# Varying a nanobody against an Acinetobacter RelE/ParE toxin

The target is a RelE/ParE family toxin from an Acinetobacter type II toxin-antitoxin system.

Target sequence: MPQVILTRNALNDLSRLKVFLQTKNPEAAKEAVITIRSHLKELATTPLAHVPDDERPDFRILIIPFGSSGYKAWYRYKTGEDVVIVSIKHQREDAY

Starting nanobody, numbered sequentially rather than by an antibody scheme: DVQLVESGGGLVQAGGSLRLSCAASGFTGGIIVSYWGRQAPGKGREWVSFIRIRTGKFAYASSVKGRFTISRDNAKNTLYLQMNNLKPEDTALYYCAKHYRRMGFLRTSWGQGTQVTVSS

Here is the predicted structure of the unmutated complex.
């Protein structure tokens, strides 16, 4: 099975999202990090479940529900290689 | 939300054909991508074919290219998958899925799936 690798940018994104929630609701921040990590881990078993991006065919988006909104993670994957998480954003940060 | 119901699965011999349907109901106005995926026994889910609604672009996974054809009937809110020259390795639970935007948020809805079994 492929490994799930977070880039430096993705690690920074996750830290930023945690810190943002910690100032608002520390309990939600813990739950959000757990939820995000759980969804990313599932990509090791189902990396091909999500359709490629229009402009960048190596890239795919993972929608991560959380509460009334959620997060989105961009990842890169080619069969036989590892899953690389490139960024993690709150859904309100970008439109797709 | 979008509700999706697949139909048309069954048992077929290798070399045969099946046509799957996916009827969509509920909220259907914000669809970005409509697609078919499958899950073979003991394996993870994988996409098979998709249509991007805004551009009309469609694509196929390499394992089915030339054998499967995706299409839609917008008047019936129905997505189709024509599967020709079926092989035993095409045996899987086939499901449709849609990415859509509702009230400013991206969502994905999945159908329950329809079983396709291809005997040699």
């Amino acid at each position: 099975m492929p490994q799930v690798i977070l880039t430096r940018n993705a690690l920074n994104d996750l830290s930023r999202l945690k810190v943002f929630l910690q100032t608002k609701n520390p309990e939600a921040a813990k739950e959000a990090v757990i939820t995000i990590r759980s969804h990313l881990k599932e990509l090791a078993t189902t990396p091909l479940a999500h359709v490629p991006d229009d402009e960048r065919p190596d890239f795919r988006i993972l929608i991560i529900p959380f509460g009334s909104s959620g997060y989105k993670a961009w990842y890169r994957y080619k069969t036989g290689e590892d899953v690389v998480i490139v960024s993690i954003k709150h859904q309100r940060e970008d439109a797709y | 939300d979008v509700q999706l119901v697949e139909s048309g699965g069954g048992l077929v011999q290798a070399g045969g054909s099946l046509r799957l349907s996916c009827a969509a109901s509920g909220f259907t106005g914000g669809i970005i991508v409509s697609y078919w995926g499958r899950q073979a026994p003991g394996k993870g889910r994988e996409w098979v074919s998709f249509i991007r609604i805004r551009t009309g672009k469609f694509a196929y996974a390499s394992s089915v290219k030339g054998r499967f054809t995706i299409s839609r009937d917008n008047a019936k809110n129905t997505l189709y998958l024509q599967m020709n020259n079926l092989k035993p390795e095409d045996t899987a639970l086939y499901y449709c899925a849609k990415h859509y935007r509702r009230m400013g948020f991206l969502r994905t809805s999945w159908g329950q799936g329809t079983q396709v079994t291809v005997s040699s």

All structures and binding effects here are model predictions, and experiments might show something different.

## 1. His99 to Phe

The binder's His99, in CDR3, only grazes target Val51. Relative to the starting design, Phe is predicted to bind far better, and this candidate becomes the working design. The new ring meets target Ile61 and Ile63, suggesting that a nonpolar side chain suits this patch.

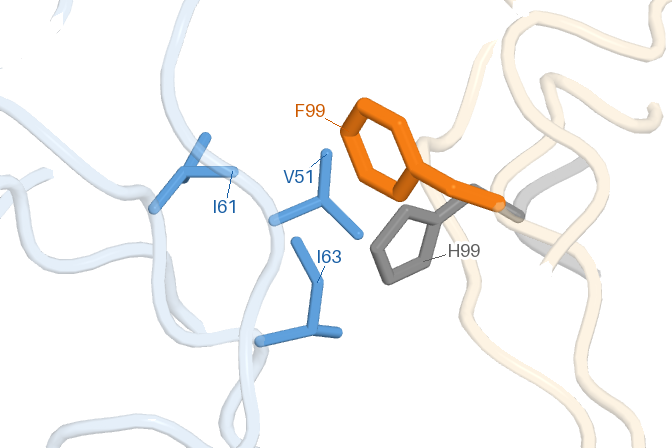
His99 (gray) to Phe (orange), with target Val51, Ile61 and Ile63 in blue. Throughout, dashed lines are the polar contacts of just the one model drawn; the text counts only contacts that most of the models share.

## 2. Arg52 to Lys

In CDR2, Arg52 forms a salt bridge with target Asp54 and a hydrogen bond to the target's Pro52 backbone. The Lys variant is expected to bind the target far worse. It keeps the bridge but loses the hydrogen bond, so positive charge alone seems insufficient.

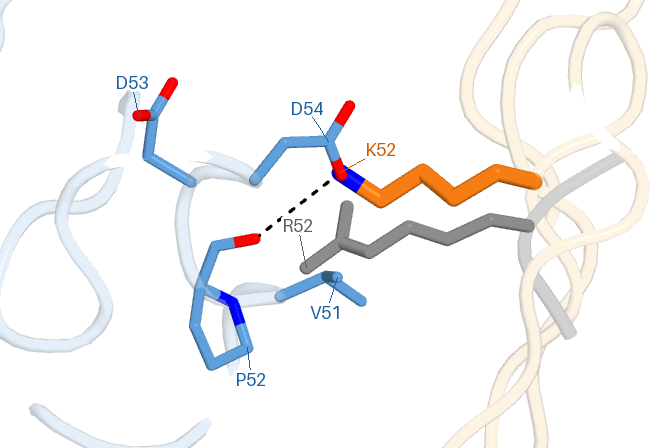
Arg52 to Lys, with target Pro52 and Asp54.

## 3. Phe99 to Ile

The binder's Phe99 rests against target Ile61 and Ile63. The Ile variant shows greatly improved predicted binding and is carried forward. Ile99 merely brushes target Val51, so its own contacts do not explain the gain. A smaller side chain may let CDR3 settle differently: binder Arg107 gains contacts with target Pro65 and Gly67, and binder Leu106 with target Gln91.

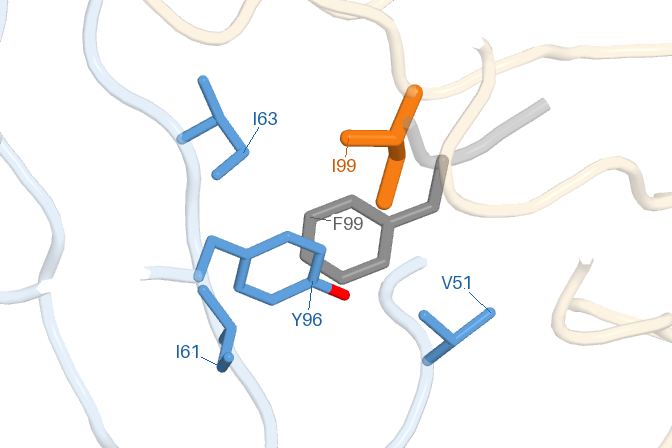
Phe99 to Ile, with target Val51, Ile61 and Ile63.

## 4. Arg107 to Trp and Thr108 to Leu

In CDR3, Arg107 lies against target Pro65 and hydrogen-bonds to that loop's backbone at Gly67 and Ser69, while Thr108 grazes target Ile63. Relative to the working design, this pair is predicted to bind far worse. Trp107 touches target Ser68 but makes neither bond, and Leu108 remains peripheral. The lost bonds are a plausible cause, though neither mutation is isolated.

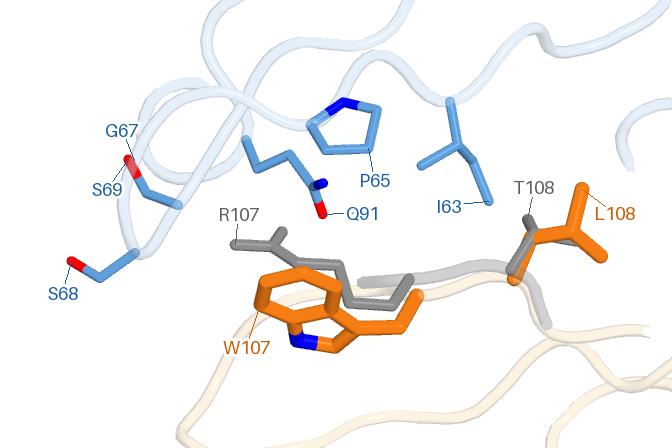
Arg107 to Trp and Thr108 to Leu, with target Ile63, Pro65 and Ser68.

## 5. Arg52 to Lys and Phe105 to Tyr

Binder Arg52 engages target Pro52 and Asp54, while CDR3's Phe105 touches target Ser68, Ser69, Gln91 and Arg92. This candidate is expected to bind the target less well. Tyr105 adds target His90, but Lys52 lacks the backbone bond. Since Lys52 alone is unfavorable, Tyr need not be at fault.

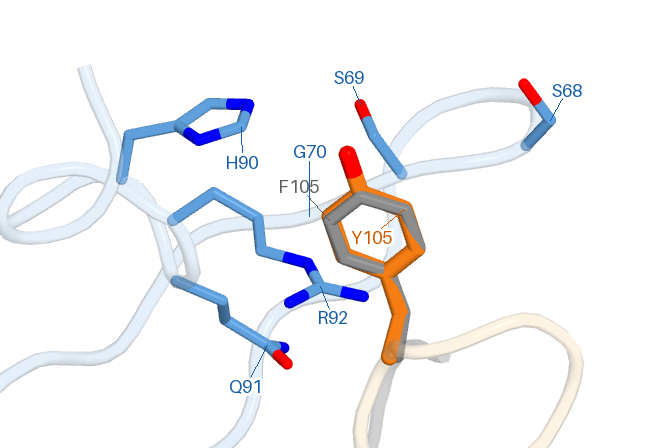
Phe105 to Tyr, with target Ser69, His90, Gln91 and Arg92.

## 6. Arg107 to Glu

Binder Arg107 holds the target loop from Pro65 to Ser69. The Glu variant shows sharply reduced predicted binding. It makes no lasting contact, likely because a carboxylate cannot donate hydrogen bonds to backbone carbonyls.

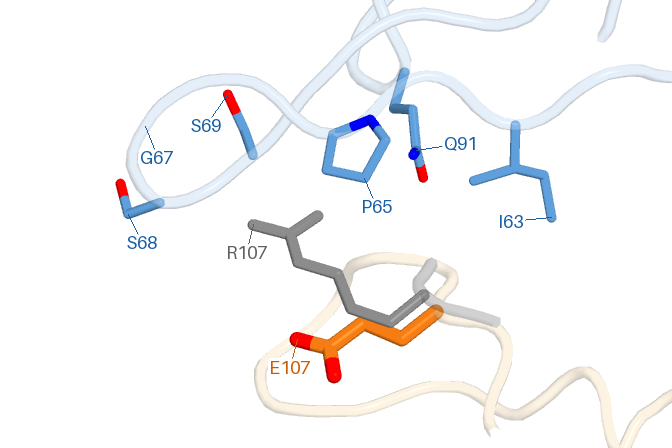
Arg107 to Glu, with target Pro65, Gly67 and Ser69.

## 7. Phe50 to Leu

CDR2's Phe50 covers target Val51 and Pro52. Relative to the working design, Leu is predicted to bind about the same, and Phe stays. Leu reaches both residues, suggesting that nonpolar bulk is enough without an aromatic ring.

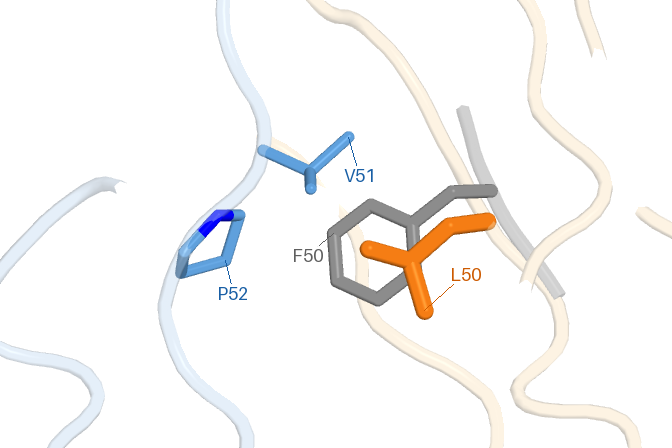
Phe50 to Leu, with target Val51 and Pro52.

## 8. Arg101 to Lys

CDR3's Arg101 hydrogen-bonds to the backbone of Tyr96, the target's last residue. The Lys variant is expected to bind about equally well and is not adopted. It has no stable contact, so this bond to the chain's end appears to contribute little.

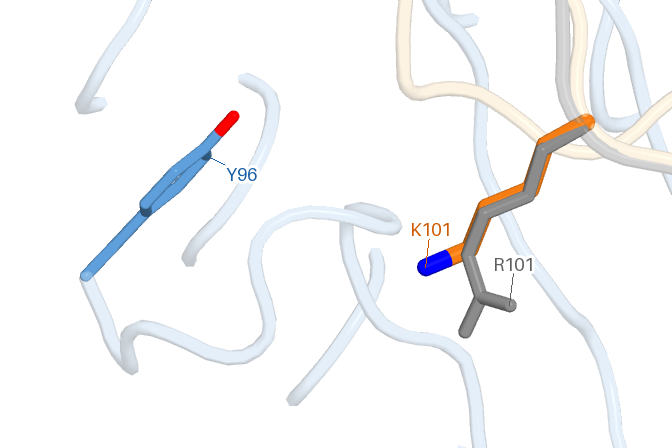
Arg101 to Lys, with target Tyr96.

## 9. Val33 to Tyr

In CDR1, Val33 lightly touches target Val51. The Tyr variant shows much weaker predicted binding. It contacts target Val51 and Ile61 and hydrogen-bonds to target Asp54, yet binder Arg52 loses its backbone bond. The large ring may disturb a neighbor whose interactions matter more than the new ones.

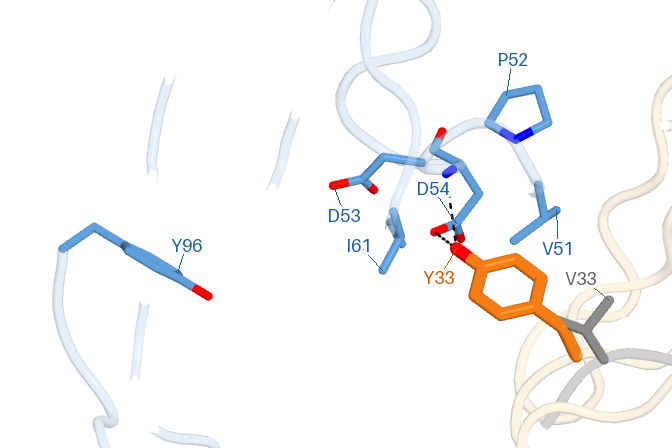
Val33 to Tyr, with target Val51, Asp54 and Ile61.

## 10. Leu106 to Ser

CDR3's Leu106 touches target Ile63, Gln91 and Tyr96, and its backbone hydrogen-bonds to that glutamine. Relative to the working design, Ser is predicted to bind about the same, so Leu remains. The packing disappears but the bond survives, suggesting that the backbone matters most here.

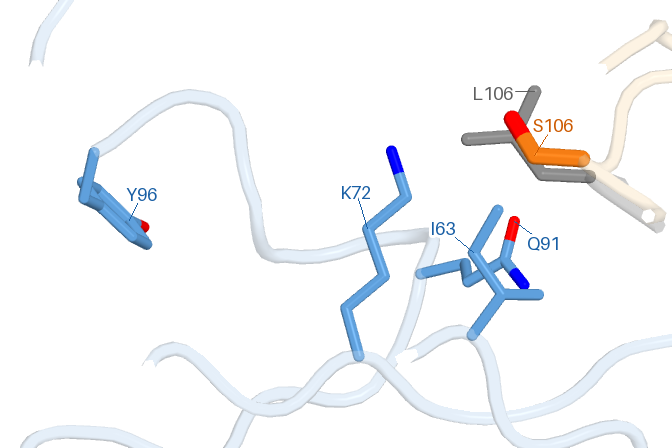
Leu106 to Ser, with target Ile63, Gln91 and Tyr96.

## 11. Ile99 to Thr

Binder Ile99 sits just within reach of target Val51. The Thr variant is expected to bind the target more weakly. Thr has no persistent contact, and framework Trp47 loses target Val51. A hydroxyl may be poorly suited to these nonpolar surroundings.

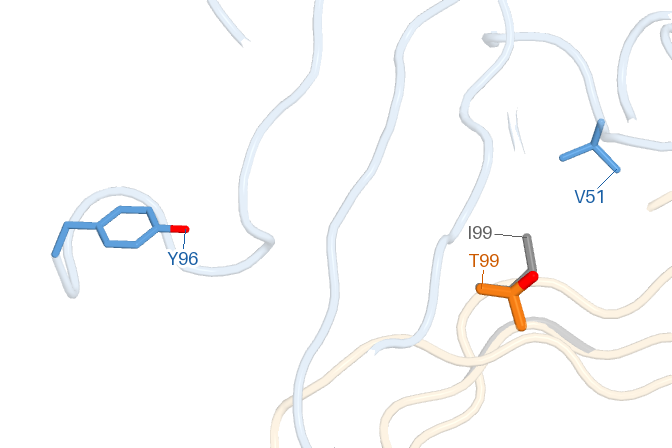
Ile99 to Thr, with target Val51 and Tyr96.

## 12. Arg107 to Tyr

Binder Arg107 bonds to the target backbone at Gly67 and Ser69. The Tyr variant shows greatly reduced modelled binding. It only skims target Ile63 and Ser68. A hydroxyl on a rigid ring apparently cannot replace arginine's several donors and flexible reach.

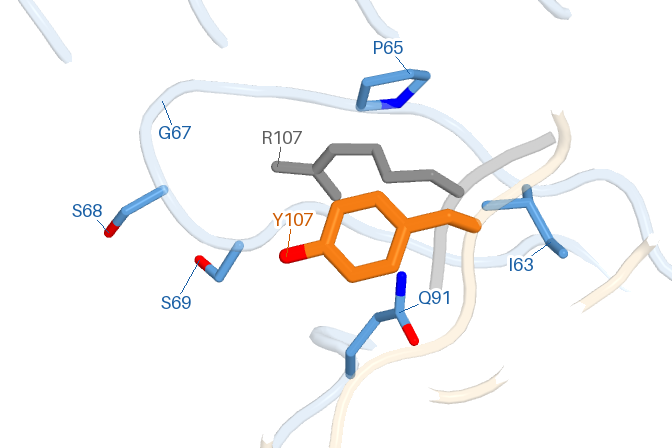
Arg107 to Tyr, with target Ile63, Gly67, Ser68 and Ser69.

## 13. Ile32 to Glu and Thr108 to Leu

CDR1's Ile32 leans on target Tyr96, and binder Thr108 grazes target Ile63. Relative to the working design, the pair is predicted to bind better, and both mutations are carried forward.

Glu32 makes no lasting contact, and Leu108 only brushes target His50 and Ile63. The benefit may be indirect, as binder Tyr35 gains a hydrogen bond to the target's Ala49 backbone and binder Ile99 meets target Ile63. Neither mutation can be credited alone.

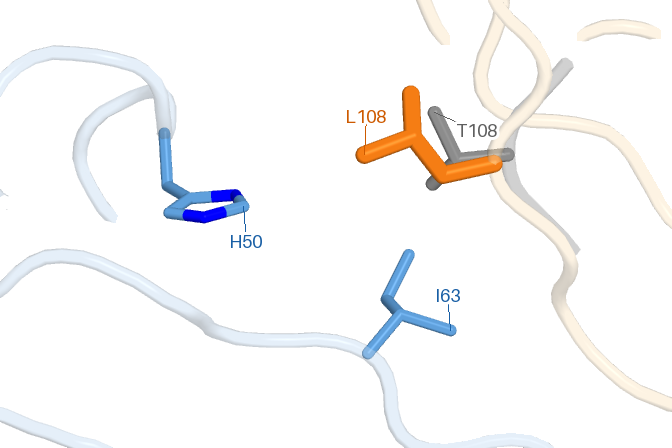
Thr108 to Leu, with target His50 and Ile63.

## 14. Phe105 to Thr

Binder Phe105 now sits against target Ser69, Gln91 and Arg92. The Thr variant is expected to bind the target far worse. Thr misses target Arg92, and binder Tyr35, Leu106 and Arg107 also lose contacts. The ring may both cover the target's arginine and brace CDR3.

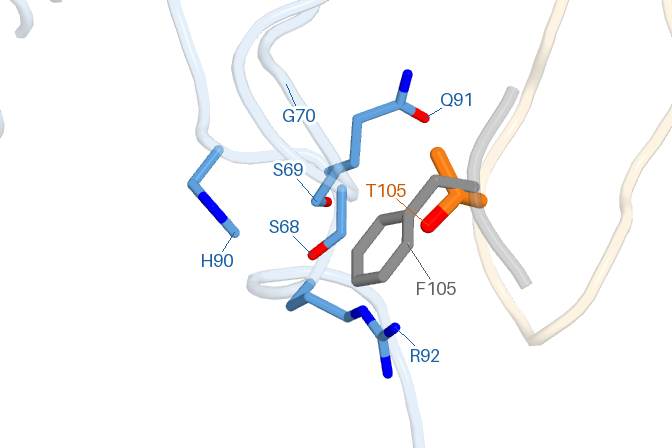
Phe105 to Thr, with target Ser69, Gln91 and Arg92.

## 15. Arg52 to Lys and Leu106 to Asn

Binder Arg52 engages target Pro52 and Asp54, while binder Leu106 contacts target Ile63 and Gln91. This candidate shows reduced predicted binding. Asn106 keeps its backbone bond but shifts its packing to target Lys72. Lys52 retains arginine's contacts this time, although binder Lys57 loses its salt bridge to target Asp54. Lys52 may fit this polar network less well, but Asn could also contribute.

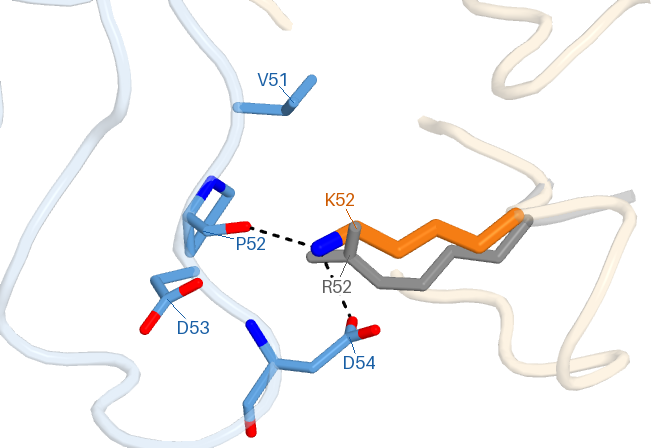
Arg52 to Lys, with target Val51 through Asp54.

## 16. Arg52 to Lys and Arg107 to Phe

Both binder arginines bond to the target backbone, the first at Pro52 and the second at Gly67 and Ser69. Relative to the working design, replacing both is predicted to weaken binding greatly. Phe107 touches target Pro65 but has no side-chain donor. Lys52 keeps its contacts, while binder Lys57 again loses its bridge. Both losses may matter.

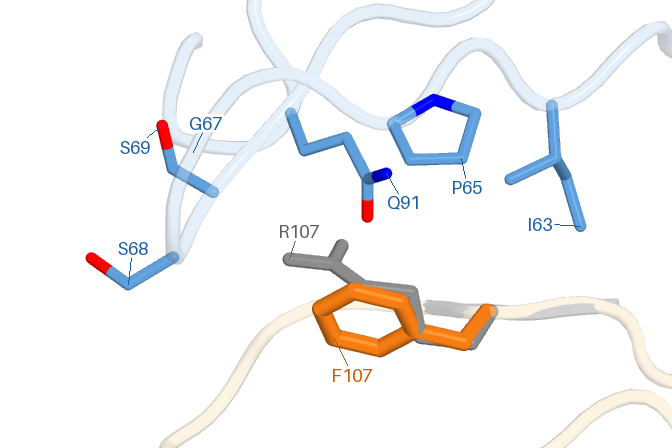
Arg107 to Phe, with target Pro65, Gly67 and Ser69.

## 17. Lys57 to Arg

CDR2's Lys57 forms a salt bridge with target Asp54. The Arg variant is expected to bind about equally well, so Lys stays. The bridge persists, suggesting that either positive side chain serves.

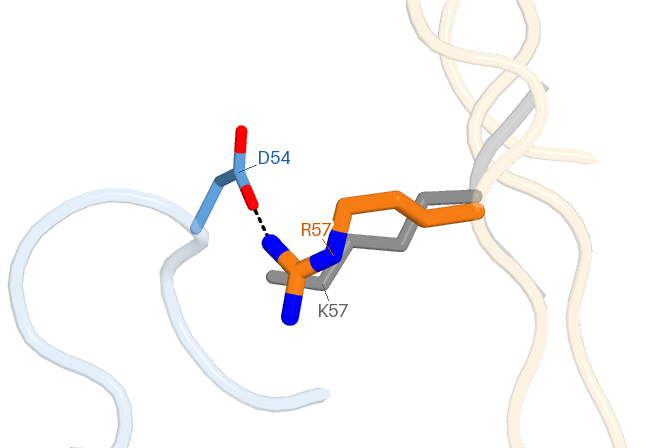
Lys57 to Arg, with target Asp54.

## 18. Tyr35 to Val and Arg107 to Asn

CDR1's Tyr35 touches target Val51 and bonds to the target's Ala49 backbone, while binder Arg107 holds the target loop around Gly67. This candidate shows reduced predicted binding. Val35 keeps only the Val51 contact, and Asn107 scarcely reaches target Ile63 and Pro65. The missing hydrogen bonds likely matter, though each mutation's share is unknown.

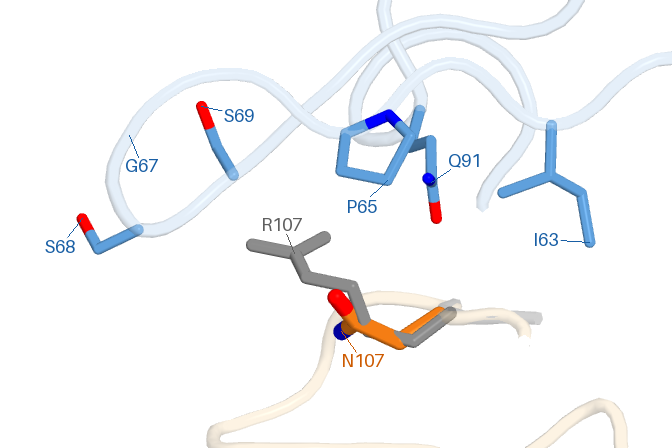
Arg107 to Asn, with target Ile63, Pro65, Gly67 and Ser69.

## What the predictions favor

The best design is candidate 13, which carries Ile32 to Glu, His99 to Ile and Thr108 to Leu. It is predicted to bind far better than the start, with a confidently modelled interface.

Final sequence: DVQLVESGGGLVQAGGSLRLSCAASGFTGGIEVSYWGRQAPGKGREWVSFIRIRTGKFAYASSVKGRFTISRDNAKNTLYLQMNNLKPEDTALYYCAKIYRRMGFLRLSWGQGTQVTVSS

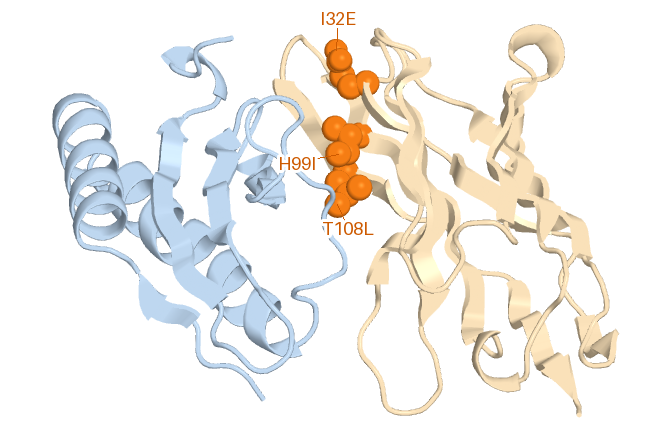
The final complex, with the target pale blue, the binder pale orange and the side chains changed from the start as orange spheres.

The predictions favor a binder that combines nonpolar cover with hydrogen bonds to the target's loop backbones. Framework Arg45 and Trp47 pair backbone to backbone with target Ala49 and Leu48, while binder Tyr35, Trp47 and Phe50 surround target Val51. At binder position 99, aliphatic Ile does better than Phe, His or Thr, and position 105 appears to need a large ring beside target Arg92.

Arginine is preferred at binder position 52, facing target Pro52 and Asp54, and at 107, facing target Gly67 and Ser69. The binder is more tolerant elsewhere, accepting Leu at 50, Arg at 57, Lys at 101 and Ser at 106.

The predictions argue against replacing either key arginine, shrinking binder Phe105 or putting a bulky residue at binder position 33, even one that adds contacts.